A Minibinder for Immunity Protein 50

The surface covered on Immunity protein 50 from Hyphomicrobiales comprises its N-terminal strand, the following helix, and neighboring strands and loops. Nothing here was measured: all structures and effects on binding are model predictions.

Target sequence: MVWSMDEILQIRVRAQQELAASLADIPGGRDVLDWFDGPPEFGDAEIVSLHLDRRGPITLRIALDHCGKSAIFVFDLAAWIDTDLRGFSHQNVISGLTLRRAEEREVQPWELGVGCRPGEWTIELGPCFGAYGTIRADIARIVIEQVPDA

Starting binder, 94 residues: RVEVTWDPAARVLTVDFDLAGVADTAVVDLNGPPGASQDSGRNRRIHRTYTPDSATVVADLFDPDGARLLRLTVEARVDGDRLTAEPSLRLFRR

The predicted pose of the binder on its target:
């Protein structure tokens, strides 16, 4: 498979358009688009934490530093969670982030807890250094937490 | 120019690139367990992550003064003889 630079830049444009459309469909996502004046650039973003608690919050926190704006991008996830994250370490830099409607497999009824349904979104965290992989979940909302100046 | 090739007999994925006057090759062997490796040169840094049926190659390219010019990311999946791959570029400014 072969690409020119122009072809790759067009693939990038389409990916950013898809990210913007996905964010617009998620509670809080339009605030993200307003904060960054468009879809965020997740290249060089850092996975800060994935918090899983059967009786508490489920959150994915991603630190962004883009064009002088520093923020923590917080996904409030709903139960059920299907996670395939690998390589979590002291440094977890992603090459990018995609949000797609979950289509990778049908979830059987025995895989679900009582009162749970399959997640509608797949969050794909592209590898760069450290952790990478996918999370399938419902996304209840997305929040931007500003990082205080040091 | 970016070229991605898959050799299903050897189970080796190759990413050849020639961008911004920097040309190099990243080779990923999918025969083993999942893993990662990093390789650094004067004008580039290449990071690979892989599973038995997928690989991601991230190449950062630098000018002679050490400033990052661009990042190429290639995400690839294989299924028997089939290869699917998606490249992306990020351009950096000072």
């Amino acid at each position: 498979m072969v690409w020119s630079m122009d072809e790759i830049l067009q693939i990038r444009v389409r990916a950013q358009q898809e990210l913007a459309a996905s964010l617009a469909d998620i509670p809080g996502g339009r605030d993200v688009l307003d904060w960054f004046d468009g879809p965020p650039e997740f290249g060089d973003a850092e996975i800060v934490s994935l918090h899983l608690d059967r009786r508490g919050p489920i959150t994915l926190r991603i630190a962004l530093d883009h064009c002088g704006k520093s923020a923590i991008f917080v996904f409030d996830l709903a139960a059920w969670i299907d996670t395939d994250l690998r390589g979590f370490s002291h440094q977890n830099v992603i090459s990018g982030l995609t949000l797609r409607r979950a289509e990778e497999r049908e979830v059987q009824p025995w895989e679900l807890g009582v009162g749970c349904r399959p997640g509608e979104w797949t969050i794909e965290l592209g590898p760069c250094f450290g952790a990478y992989g996918t999370i399938r979940a419902d996304i209840a909302r997305i929040v931007i937490e500003q990082v205080p100046d040091a | 120019r970016v070229e991605v090739t898959w050799d299903p007999a050897a189970r080796v994925l190759t990413v050849d690139f020639d961008l911004a006057g920097v040309a190099d090759t990243a080779v990923v062997d999918l025969n083993g367990p999942p893993g990662a490796s990093q390789d650094s040169g004067r004008n580039r840094r290449i990071h690979r992550t892989y599973t038995p049926d997928s690989a991601t190659v991230v190449a950062d390219l630098f000018d002679p003064d050490g400033a990052r010019l661009l990042r190429l990311t290639v995400e690839a999946r294989v299924d028997g003889d089939r290869l699917t791959a998606e490249p992306s570029l990020r351009l950096f400014r000072r």

Each candidate is made from, and compared with, the best design so far, called the template. Residues belong to the binder unless labelled as the target's.

The first candidate carries Val2→Gly + Gln38→Asp, at strand positions whose contacts are unknown because the starting binder cannot be reliably placed on the target. Predicted binding worsens. The candidate has no dependable placement either, so contacts cannot explain the result.

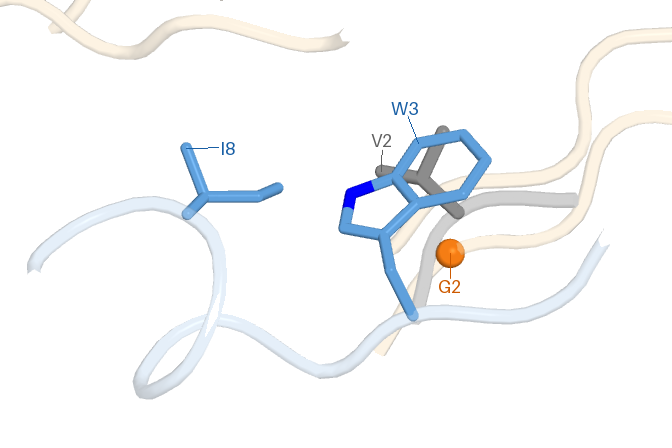
Val2→Gly beside target Trp3 and Ile8, with the old side chain gray, the new residue orange and target residues blue. Each close-up shows one of several predicted models, with close polar atoms joined by dashes; the description keeps to bonds found in a majority of the models.

Leu89→Ala shortens a side chain on strand 8, again with no known partners. In simulations of the complex, this candidate binds far more favorably and becomes the template. A defined interface appears, with Ala89 resting against target Ile8 and their backbones hydrogen-bonded. Leucine's bulk probably obstructs this close approach.

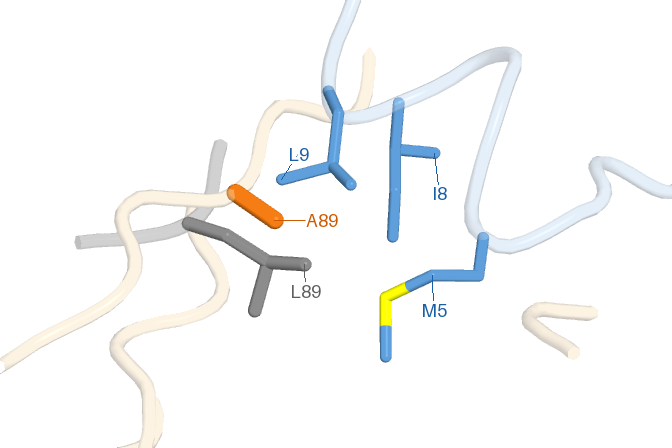
Leu89→Ala with target Met5, Ile8 and Leu9.

Tyr50→Asp + Arg68→Leu replaces a strand 5 tyrosine with no lasting target contact and a loop arginine salt-bridged to target Asp44. With these swaps, predicted binding weakens sharply, and the binder's placement becomes uncertain. Losing the charge pair is a plausible cause, although aspartate, a poor strand former, may contribute.

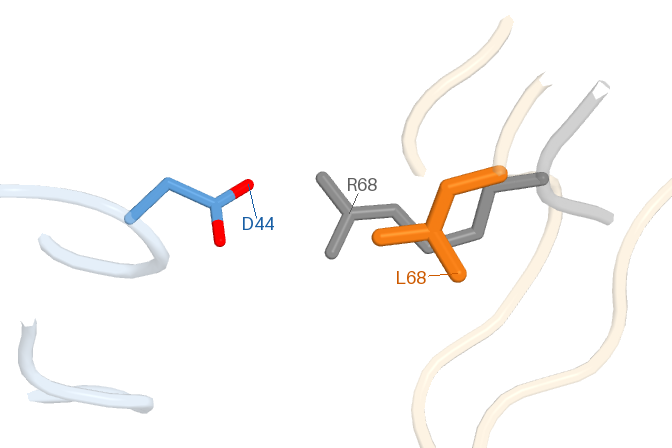
Arg68→Leu, overlaid on the template's pose, with target Asp44.

Val2→Phe + Ala85→Val concerns two neighbors of target Trp3: Val2 on strand 1 hydrogen-bonds to it backbone to backbone, and Ala85 on strand 8 lies against it. The computed consequence is much poorer binding. No reliable complex remains. Either larger side chain could crowd the tryptophan, and this pair cannot distinguish them.

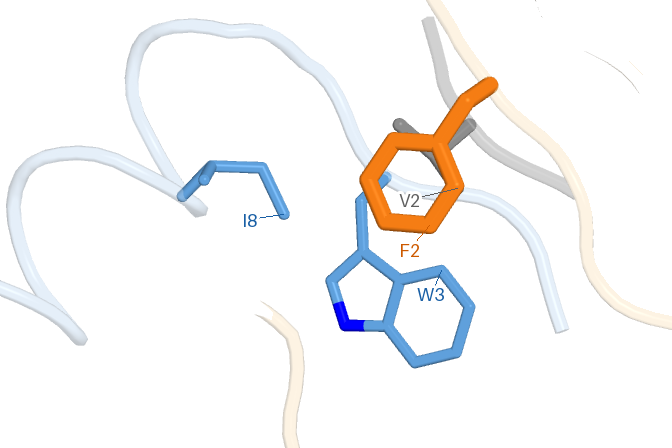
Val2→Phe with target Trp3 and Ile8.

Leu19→Ile reshapes a strand 2 residue that touches target Met5 and Ile8. The modelled candidate binds far less favorably than the template and has no clear position on the target. Because the two side chains match in size and are both hydrophobic, moving the branch toward the backbone probably disturbs a shape-specific fit.

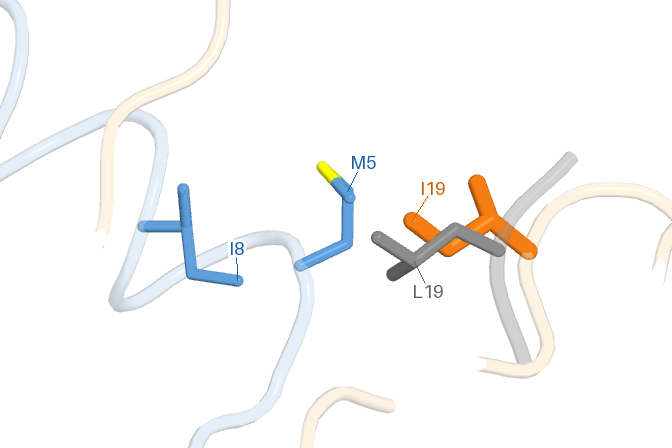
Leu19→Ile with target Met5 and Ile8.

Thr73→Val + Ser88→Asp alters a strand 7 threonine without a regular target partner and a strand 8 serine touching target Ile11 and Arg12. With both, predicted binding improves, and this becomes the template. Val73 meets target Ser95, and Asp88 forms a salt bridge with target Arg12. Elsewhere, Val2 gains packing against target Trp3, Val58 shifts from target Ser95 to Cys128, and Leu19 and Arg71 release target Ile8 and Ser95, respectively. Charge pairing and added nonpolar surface may both help.

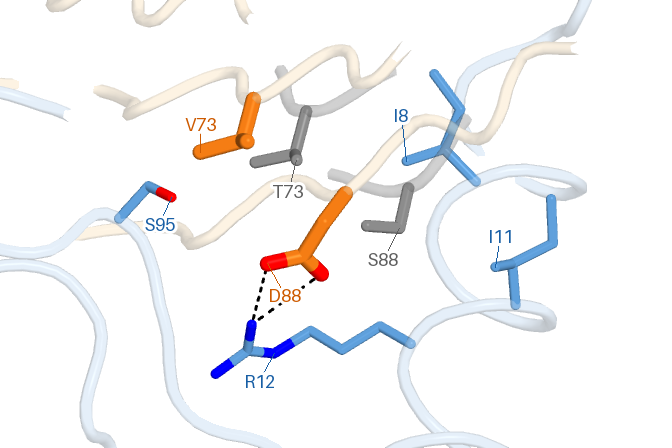
Thr73→Val + Ser88→Asp with target Ile8, Ile11, Arg12 and Ser95.

Next it is Ala85→Val alone, enlarging the residue against target Trp3. Predicted binding holds, and the template is kept. Val85 reaches target Met1 as well as Trp3, while Glu86 loses target Ile11, perhaps an even trade. This tolerance points to Phe2 as the earlier pair's problem, though the template has since changed.

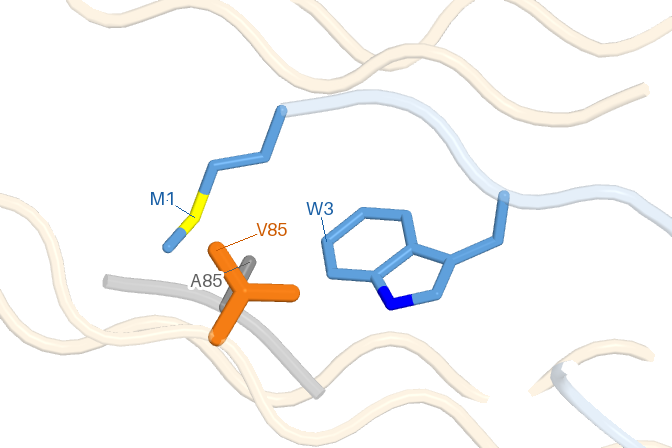
Ala85→Val with target Met1 and Trp3.

Ala89→Lys puts a long, charged side chain where alanine now touches target Met5. In simulation, the candidate binds far less favorably, with no settled placement. Lysine and leucine differ in chemistry yet both fare much worse than alanine, suggesting that space here is limited.

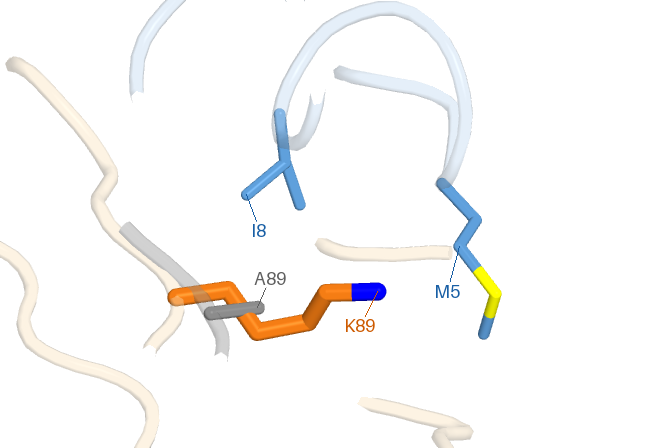
Ala89→Lys with target Met5 and Ile8.

Leu70→Met + Arg71→Lys changes strand 7, where leucine contacts target Met5 and arginine pairs with target Asp44. With these swaps, computed binding holds steady, and the template stays. Both interactions survive, probably because hydrophobicity and positive charge are conserved. Leu19 loses target Met5, and Asp60 nears the like-charged target Asp44, without evident net cost.

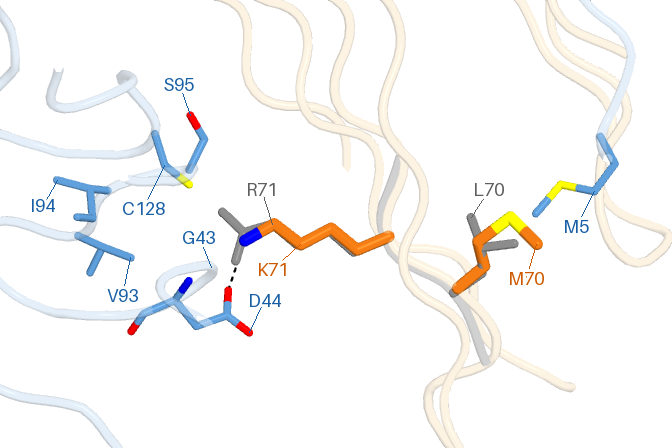
Leu70→Met + Arg71→Lys with target residues including Met5, Asp44 and Ser95.

Pro87→Glu + Asp88→Ala involves the strand 8 proline nestled among target Trp3, Ile8 and Ile11, and the aspartate paired with target Arg12. Predicted binding worsens greatly, leaving no trustworthy arrangement. Placing a charge in a nonpolar cluster and removing a salt bridge could each be responsible.

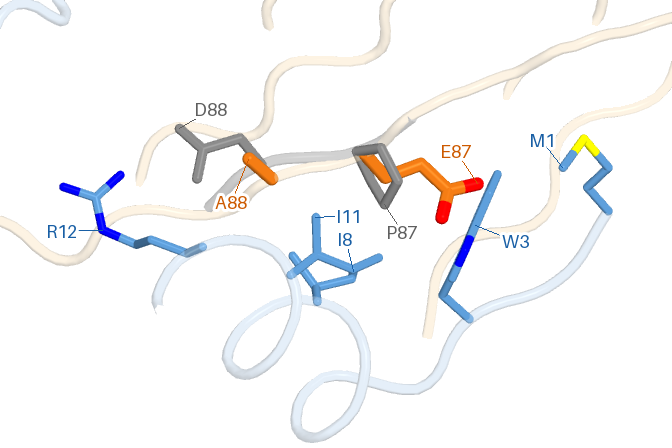
Pro87→Glu + Asp88→Ala, overlaid on the template's pose, with target Met1, Trp3, Ile8, Ile11 and Arg12.

Ala36→Gln + His47→Asn replaces a strand 4 alanine lacking persistent target contact and a strand 5 histidine touching target Cys128. In the modelled complex, this candidate binds more favorably and becomes the template. Gln36 lies against target Gly130 and hydrogen-bonds to its backbone, while Asn47 retains the cysteine contact. Glutamine's reach or asparagine's smaller size might explain the gain.

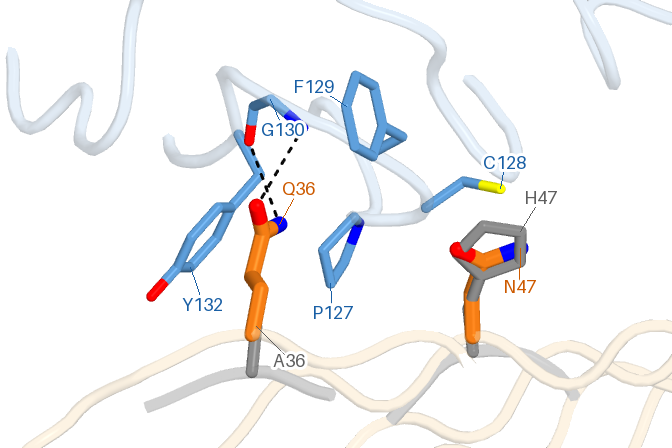
Ala36→Gln + His47→Asn with target Pro127, Cys128, Phe129, Gly130 and Tyr132.

Ala20→Thr + Tyr50→Trp enlarges a loop residue and a strand 5 residue, neither consistently touching the target. With them, expected binding is about unchanged, and the template is retained. Both new side chains remain off the interface, which likely explains the tolerance, although Ala89 and Leu91 lose contact with target Met5.

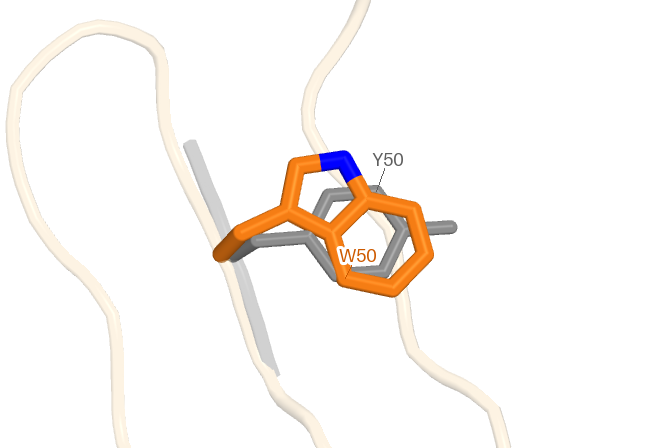
Tyr50→Trp, with no target residue near enough to draw.

Glu86→Gln + Pro87→Asp affects strand 8, where glutamate touches target Ile11 and proline meets target Trp3, Ile8 and Ile11. The predicted result is far weaker binding, with no well-defined complex. Both candidates with an acid at position 87 fare badly, suggesting that this hydrophobic patch disfavors charge or relies on proline's shape, though neither isolates the swap.

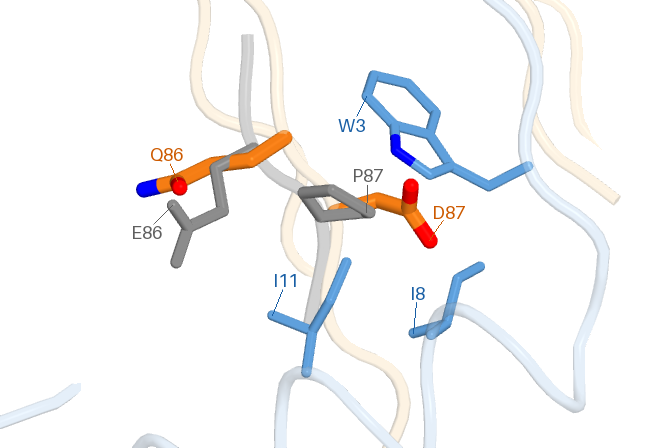
Glu86→Gln + Pro87→Asp, overlaid on the template's pose, with target Trp3, Ile8 and Ile11.

Phe17→Tyr + Leu69→Thr introduces hydroxyl groups on strands 2 and 7, at positions without sustained target contact. In simulations, the candidate binds about as favorably as the template, which stays. Neither new residue engages the target, probably why the added polarity matters little.

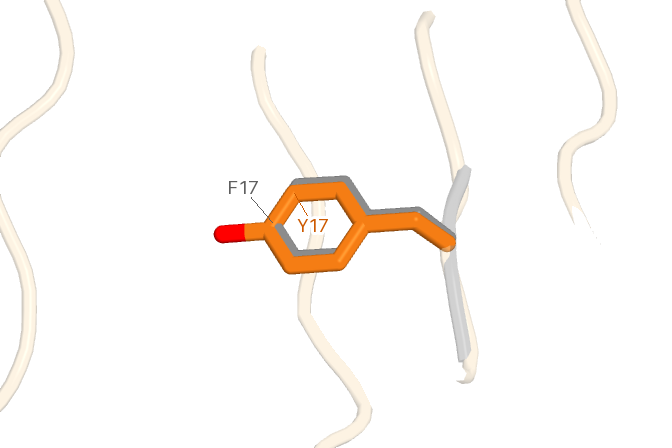
Phe17→Tyr, with no target residue within drawing range.

Gln36→Ala + Gly41→Pro changes strand 4, removing the glutamine bonded to target Gly130 and a glycine with no regular target partner. With this pair, predicted binding holds steady, and the template is kept. Neither replacement maintains a target contact. The hydrogen bond therefore looks dispensable, and Asn47 may underlie the earlier gain, unless Pro41 compensates here.

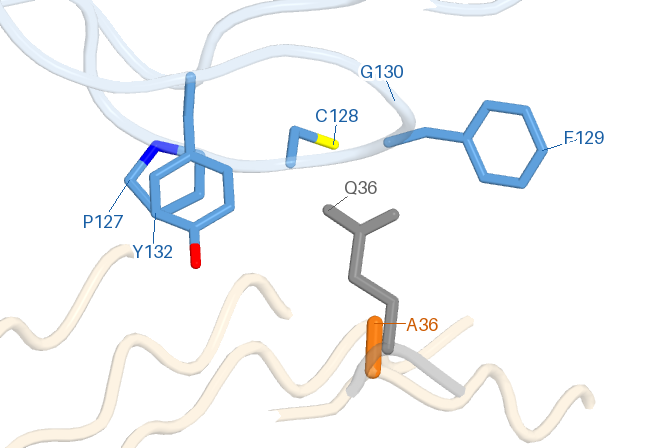
Gln36→Ala with target Pro127, Cys128, Phe129, Gly130 and Tyr132.

The best design carries Ala36→Gln + His47→Asn + Thr73→Val + Ser88→Asp + Leu89→Ala. It has a confidently modelled interface and is predicted to bind far better than the start.

Final sequence: RVEVTWDPAARVLTVDFDLAGVADTAVVDLNGPPGQSQDSGRNRRINRTYTPDSATVVADLFDPDGARLLRLVVEARVDGDRLTAEPDARLFRR

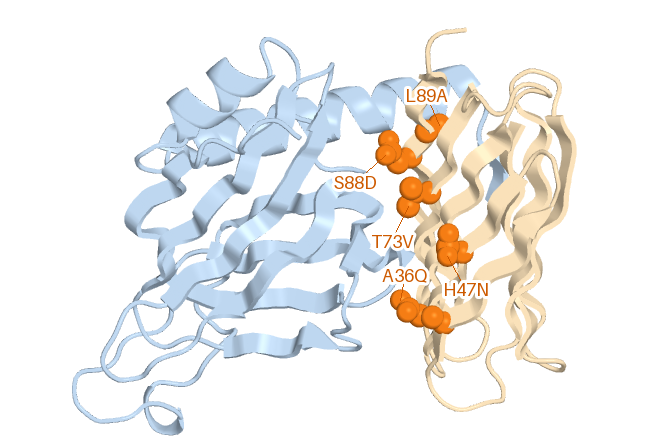
The final complex, with the target pale blue, the binder pale orange and side chains differing from the start as orange spheres.

The predictions favor a binder that fits closely around the target's N-terminal strand and helix. Val2 and Val4 pair with the backbone of target Trp3 and Met1, while Leu19, Pro87 and a small residue at 89 cover the nonpolar patch of target Trp3, Met5, Ile8 and Ile11. Position 85 accepts alanine or valine. Complementary charges accompany this core: Asp88 faces target Arg12, and Arg68 and either arginine or lysine at 71 face target Asp44. Compact Asn47 and Val73 meet target Cys128 and Ser95.

The predictions most clearly disfavor long side chains at 89 and isoleucine at 19. Paired swaps also caution, less certainly, against an aromatic ring at 2, an acid at 87, and removing the charges at 68 or 88.